The site on this HTH marR-type domain-containing protein from Bacteroidales posed a problem of mixed chemistry. Glutamates and arginines lay around a helical patch of small residues, with polar loops alongside. An antibody Fv had to meet both kinds of charge while fitting a surface where little covered the backbone. All structures and effects described here came from computation, not from experiment.

Target sequence: MDNHCIHKVHAIFRAVIEFERALEDTFNMNINELMLLCMLANTESLLAGEIACEMGLTRSNASKVIAALERKGYLKRQTCKHDSRCQRCSITENGRKQMEHINCKSFPTPPDLAAIIAQE

Starting Fv: VH: EVQLVESGGGLVQPGGSLRLSCAASGYTEDVASMNWVRQAPGKGLEWVGMIYYSSDTTRYNQKFKDRFTISVDKSKNTLYLQMNSLRAEDTAVYYCARGTDDGLDLLFDYWGQGTLVTVSS VL: DIQMTQSPSSLSASVGDRVTITCRASKTVYDRLAWYQQKPGKAPKLLIYSADTLQSGVPSRFSGSGSGTDFTLTISSLQPEDFATYYCQQHYRGLYTFGQGTKVEIK

Numbering is sequential along each chain. Binder residues carry a VH or VL label, and unlabelled residues belong to the target.

In the starting model, which served as the first parent, CDR-H3 lay against Gly49 and Cys53, CDR-H2 faced Glu50 and Glu54, and CDR-H1 reached the loop around His82. VL Asp31 formed a salt bridge with Arg59, and VL Arg32 hydrogen-bonded to the target backbone.

VH E29T/Y52H/L104Y sharply reduced predicted binding. In the parent, VH Glu29 of CDR-H1 had hydrogen-bonded to Lys81 and His82, VH Tyr52 of CDR-H2 to Glu54, and VH Leu104 of CDR-H3 had rested against Arg59. The variant could not be placed reliably on the target. Shortened polar side chains or the added aromatic bulk might have been responsible, but the edits could not be separated.

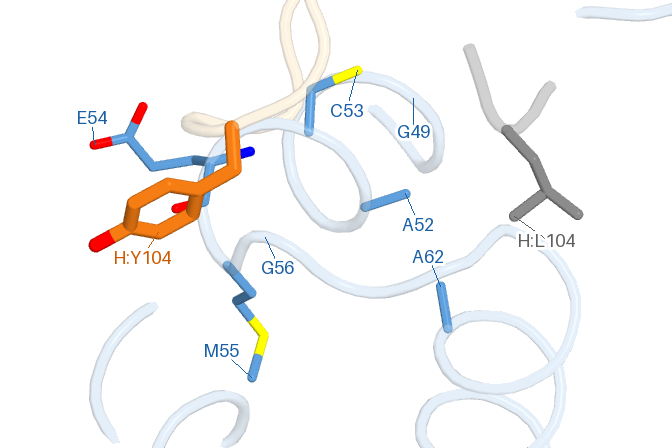
VH L104Y overlaid on the parent's pose near Gly49, Ala52, Cys53 and Ala62, with the old side chain gray, the new one orange and target residues blue. Each close-up shows one of several predicted models, with close polar atoms joined by dashes; a bond that most other predictions lack is treated as absent in the text.

VH D101I was predicted to weaken binding severely. VH Asp101, in CDR-H3, had lain against Leu47 and hydrogen-bonded to the backbone of Gly49. Isoleucine might seem a natural neighbor for a leucine, but its side chain cannot accept a hydrogen bond. No dependable binding mode emerged, suggesting that the polar link mattered more than extra hydrocarbon.

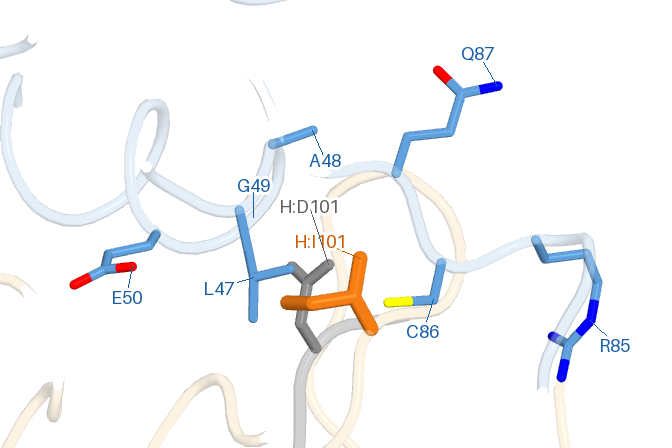
VH D101I with Leu47, Ala48, Gly49 and Cys86.

With VH L104E, predicted binding fell steeply. A carboxylate replaced the leucine beside Arg59, where a salt bridge was conceivable, yet the model settled on no clear pose. The leucine probably used the nonpolar part of the arginine, and a charge in that space would be costly to strip of water.

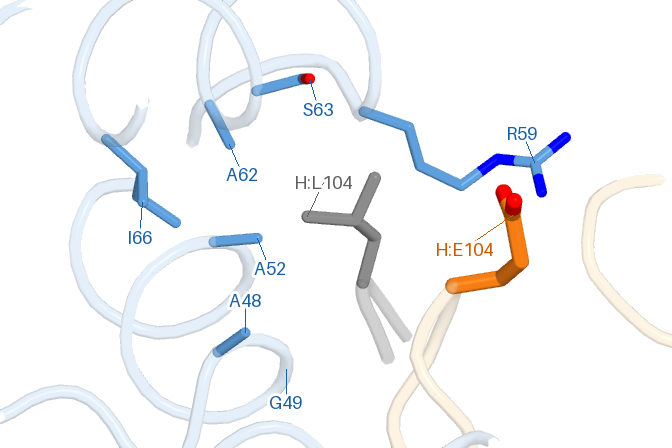
VH L104E overlaid on the parent's pose among Ala48, Arg59, Ala62 and Ile66.

The paired edits VH G103N/L104V also greatly reduced predicted binding. The backbone of VH Gly103 had hydrogen-bonded directly to that of Gly49, an approach that may have left little room for asparagine. Valine kept VH position 104 nonpolar but shortened its reach toward Arg59. The variant's placement was uncertain, and either edit could have unsettled CDR-H3.

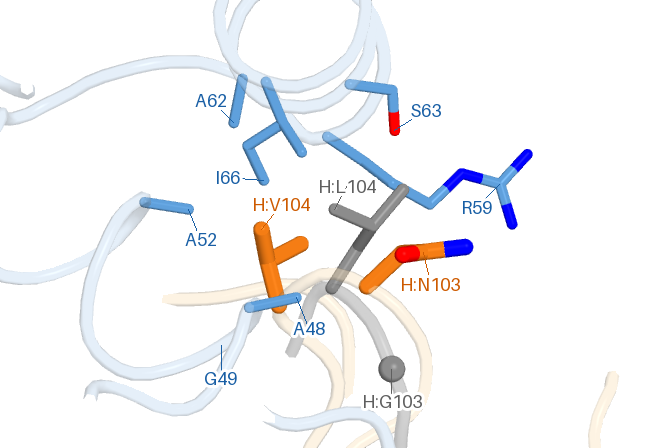
VH G103N/L104V with Ala48, Gly49, Arg59 and Ser63.

VL Y49L was predicted to weaken binding by a wide margin. This framework tyrosine had only grazed Arg85, so its target contacts did not explain why the variant lacked a credible pose. The ring may have supported neighboring CDR-H3, as it often does in antibodies.

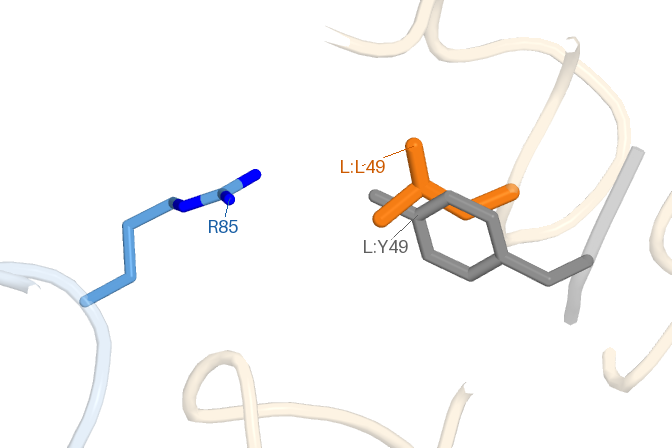
VL Y49L with Arg85.

Predicted binding dropped heavily with VL G94Y. VL Gly94, in CDR-L3, had sat at the fringe of Cys53 and Glu54, and the tyrosine variant gave no trustworthy complex. Perhaps the ring did not fit, or the loop needed a backbone conformation available mainly to glycine.

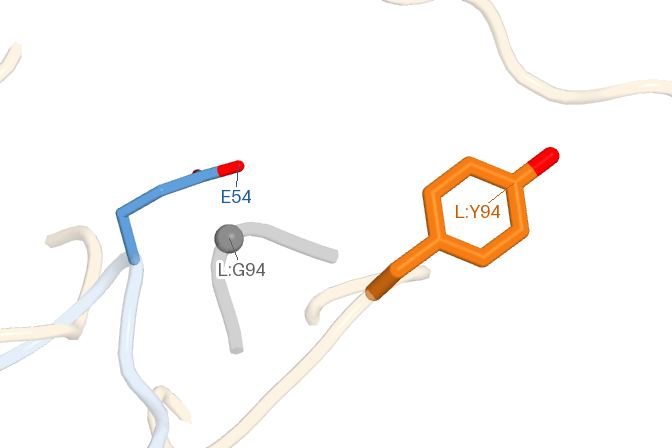
VL G94Y overlaid on the parent's pose beside Glu54.

VH Y27N/D102E with VL Y30S improved predicted binding. In CDR-H3, VH Asp102 had only brushed Arg85, whereas glutamate, one methylene longer, lay against it and formed a salt bridge, despite nearing the like charge of Asp83. VH Asn27 kept the tyrosine's contact with His82, while VL Ser30 gave up most of the contact with Thr58. CDR-H1 also shifted: VH Asp30 gained a salt bridge with Arg88 as VH Glu29 let go of Cys80 and Lys81. The new charge pairs were a plausible source of the gain, although no edit was isolated. This variant became the parent.

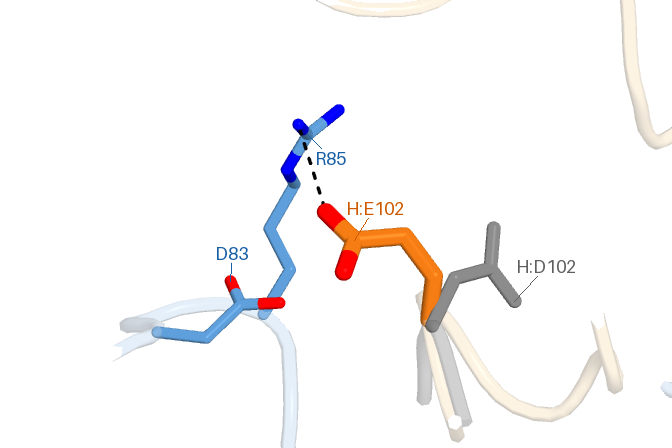
VH D102E with Asp83 and Arg85.

VH E29R with VL S50G/R93G reduced predicted binding. VH position 29 and VL position 50 stayed marginal to Lys81 and Arg59, respectively, while glycine at VL position 93 loosened the CDR-L3 contact with Gly56. VH Asp105 gained a salt bridge with Arg59, but VH Asp101 and VH Gly103 lost hydrogen bonds to the backbones of Gln87 and Arg85. That disturbance of CDR-H3 may have outweighed the new ion pair.

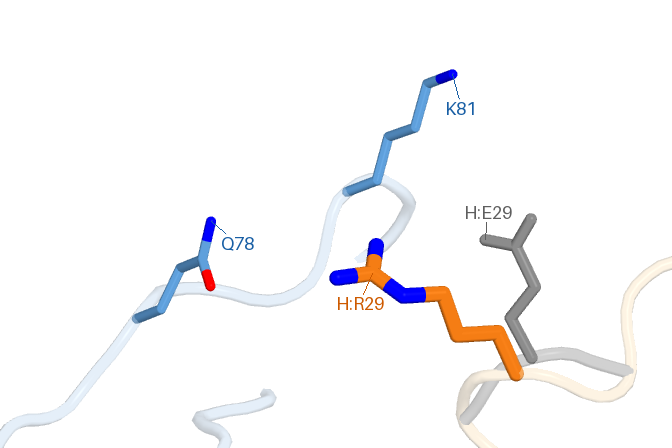
VH E29R with Gln78 and Lys81.

Combining VH S54Y with VL Y92Q left predicted binding far weaker. VH Ser54, in CDR-H2, had hydrogen-bonded to Glu50 through both backbone and side chain. Tyrosine abandoned these bonds and leaned on Arg88, which lost its salt bridge with VH Asp30. VL position 92 lost its faint contact with Thr58. New bonds from VH Tyr52 and VH Arg59 to Glu54 did not compensate, suggesting that the hold on Glu50 was hard to replace.

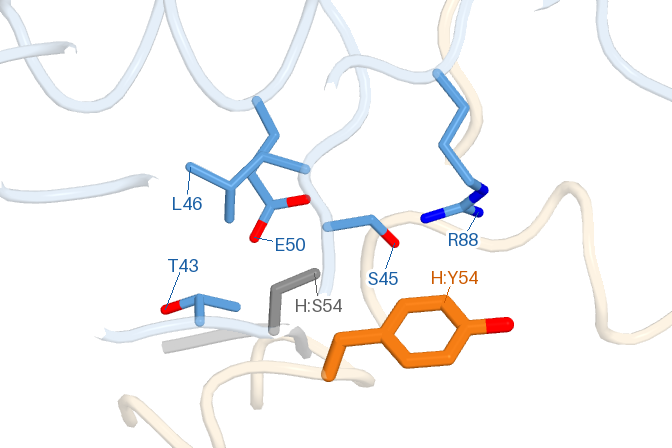
VH S54Y with Leu46, Glu50 and Arg88.

VH S54N with VL S30Y was predicted to strengthen binding. Asparagine preserved the serine's hydrogen bonding to Glu50 and added close contact with both Leu46 and Glu50, so a compact amide appeared to fill this space while still serving the carboxylate. The restored VL Tyr30 of CDR-L1 covered Thr58 again. VH Glu29 returned to Cys80 and Lys81, while VH Asp30 released Arg88. Either edit could have supplied the gain, and both passed into the new parent.

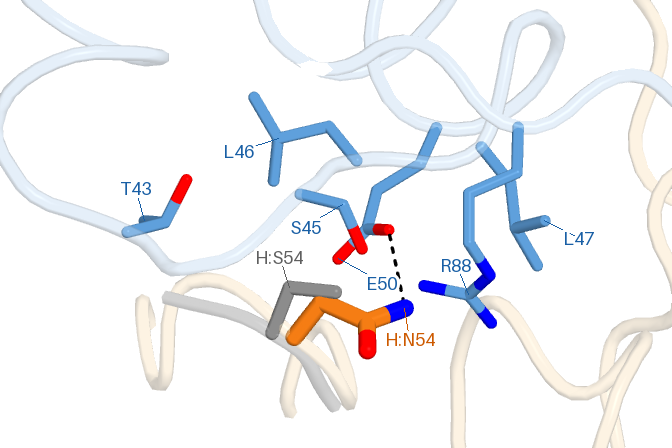
VH S54N with Leu46, Leu47, Glu50 and Arg88.

The single edit VH S55K greatly reduced predicted binding. VH Ser55, in CDR-H2, had bonded to Glu50 through its backbone and to Glu54 through its hydroxyl. Lysine formed a salt bridge with Glu54 and reached Leu46, but the backbone bonds from VH positions 54 and 55 to Glu50 were lost. The long side chain apparently pulled the loop out of register, at a cost that complementary charge did not repay.

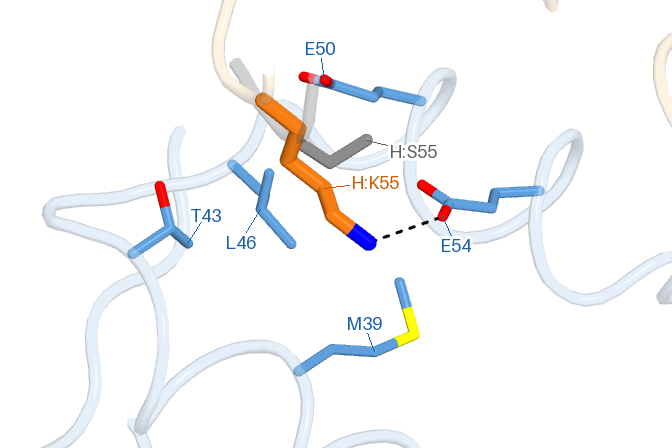
VH S55K with Leu46, Glu50 and Glu54.

For VH E29I/Y52F, predicted binding was again much lower. Isoleucine retained the backbone bond that VH Glu29 now made to Arg88, but lost Cys80 and Lys81. Phenylalanine stayed against Cys53 and Glu54 but, lacking the hydroxyl, no longer met Glu50. VH Ser55, VH Asp101 and VH Gly103 also lost hydrogen bonds. Both edits removed polar groups, and the cost could not be assigned to just one.

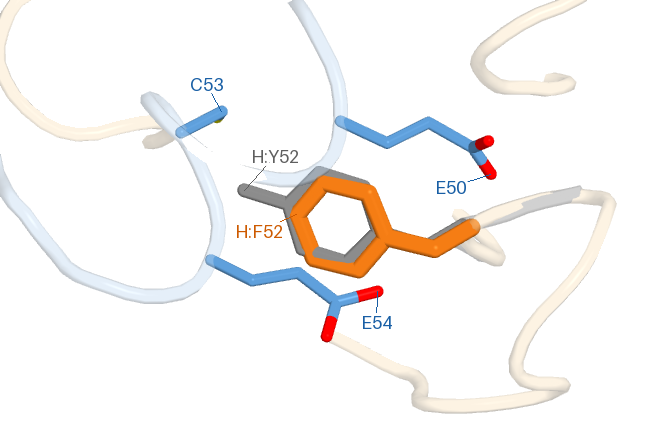
VH Y52F with Glu50, Cys53 and Glu54.

Predicted binding improved with VH L106I. This CDR-H3 position lay against Gly49 and Cys53 both before and after the edit, while VH Asp30 drew away from Cys86 and the like-charged Asp83, and VL Arg32 eased off Arg59. The contacts did not fully explain the gain. Branching nearer the backbone may have suited the shallow patch, and relief of charge repulsion may have helped. The edit was carried into the parent.

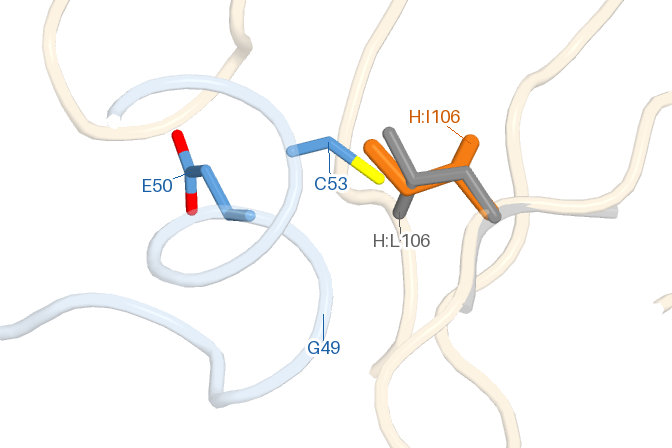
VH L106I with Gly49, Glu50 and Cys53.

VH Y52N with VL Y49R was predicted to weaken binding considerably. Asparagine touched Glu50 and hydrogen-bonded to Glu54, but lost the ring's broad contact across Cys53 and Glu54. Arginine in the VL framework made no lasting target contact, and VH Asn54 and VH Asp101 slipped from Leu46 and Cys86. Since replacing VL Tyr49 alone had already been costly, the loss could not be laid solely on CDR-H2.

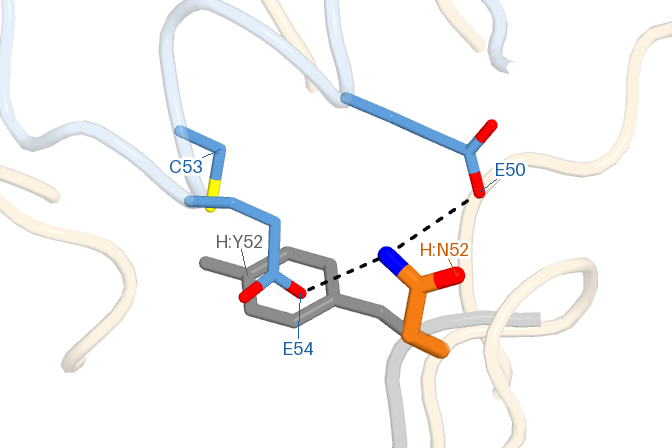
VH Y52N with Glu50, Cys53 and Glu54.

VL R93L left predicted binding essentially unchanged. The arginine had rested on Gly56, whereas leucine had no persistent partner on the target. That peripheral contact apparently contributed little, and the parent was retained.

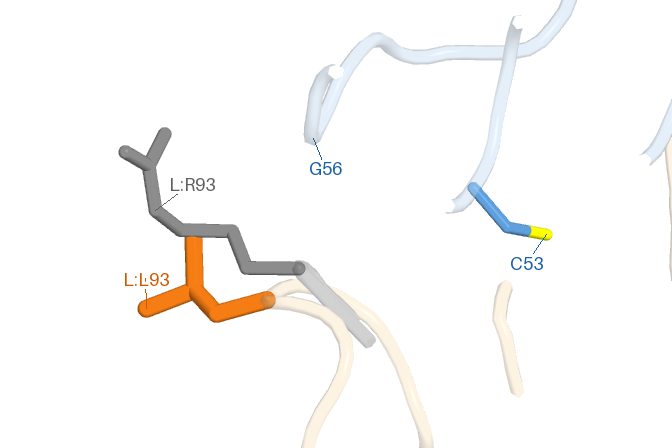
VL R93L with Cys53 and Gly56.

VH I106Y with VL R93V strongly reduced predicted binding. The contacts of VH Ile106 with Gly49 and Cys53, and of VL Arg93 with Gly56, gave way to an unresolved pose. Because VL position 93 had tolerated leucine, a tyrosine crowding the central patch was the likelier cause, although valine was not tested alone.

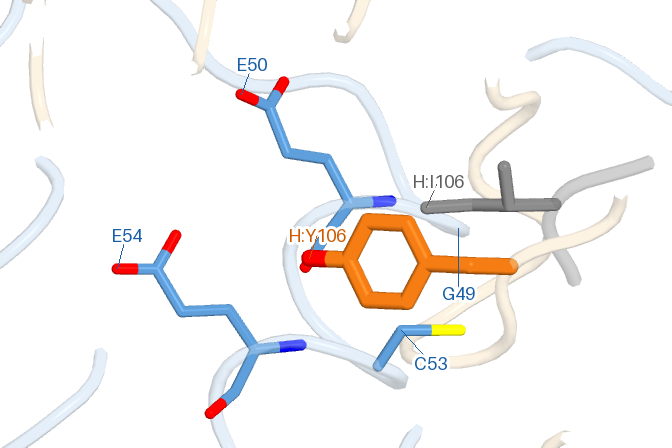
VH I106Y overlaid on the parent's pose near Gly49, Glu50, Cys53 and Glu54.

The best design carried VH Y27N/S54N/D102E/L106I, with VL back at its starting sequence. Its modelled interface was confident, and its predicted binding was far stronger than at the start.

Final Fv: VH: EVQLVESGGGLVQPGGSLRLSCAASGNTEDVASMNWVRQAPGKGLEWVGMIYYNSDTTRYNQKFKDRFTISVDKSKNTLYLQMNSLRAEDTAVYYCARGTDEGLDILFDYWGQGTLVTVSS VL: DIQMTQSPSSLSASVGDRVTITCRASKTVYDRLAWYQQKPGKAPKLLIYSADTLQSGVPSRFSGSGSGTDFTLTISSLQPEDFATYYCQQHYRGLYTFGQGTKVEIK

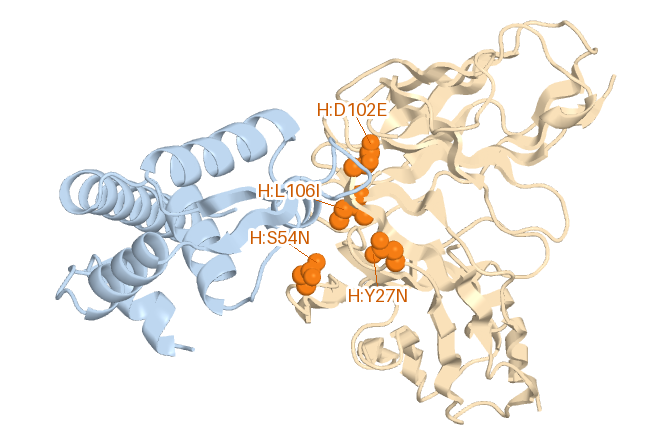
The final complex, with the target pale blue, the binder pale orange and side chains that differ from the start as orange spheres.

Taken together, the predictions favored a closely fitted CDR-H3: aspartate at VH 101 for the Gly49 backbone, glutamate at VH 102 beside Arg85, glycine at VH 103, leucine at VH 104 against Ala48, Arg59 and Ser63, and isoleucine at VH 106 over Gly49 and Cys53. Around Glu50 and Glu54, they favored tyrosine at VH 52 and compact hydrogen-bonding residues, asparagine and serine, at VH 54 and 55. VH Glu29, VL Tyr30, VL Asp31 and VL Arg32 held the edges, though none was tested alone, and VL position 93 had some latitude. The predictions disfavored bulky additions near the central helix, a hydrophobe at VH 101, an acid at VH 104, replacement of VL Tyr49 or VL Gly94, and salt bridges gained at the expense of backbone hydrogen bonds.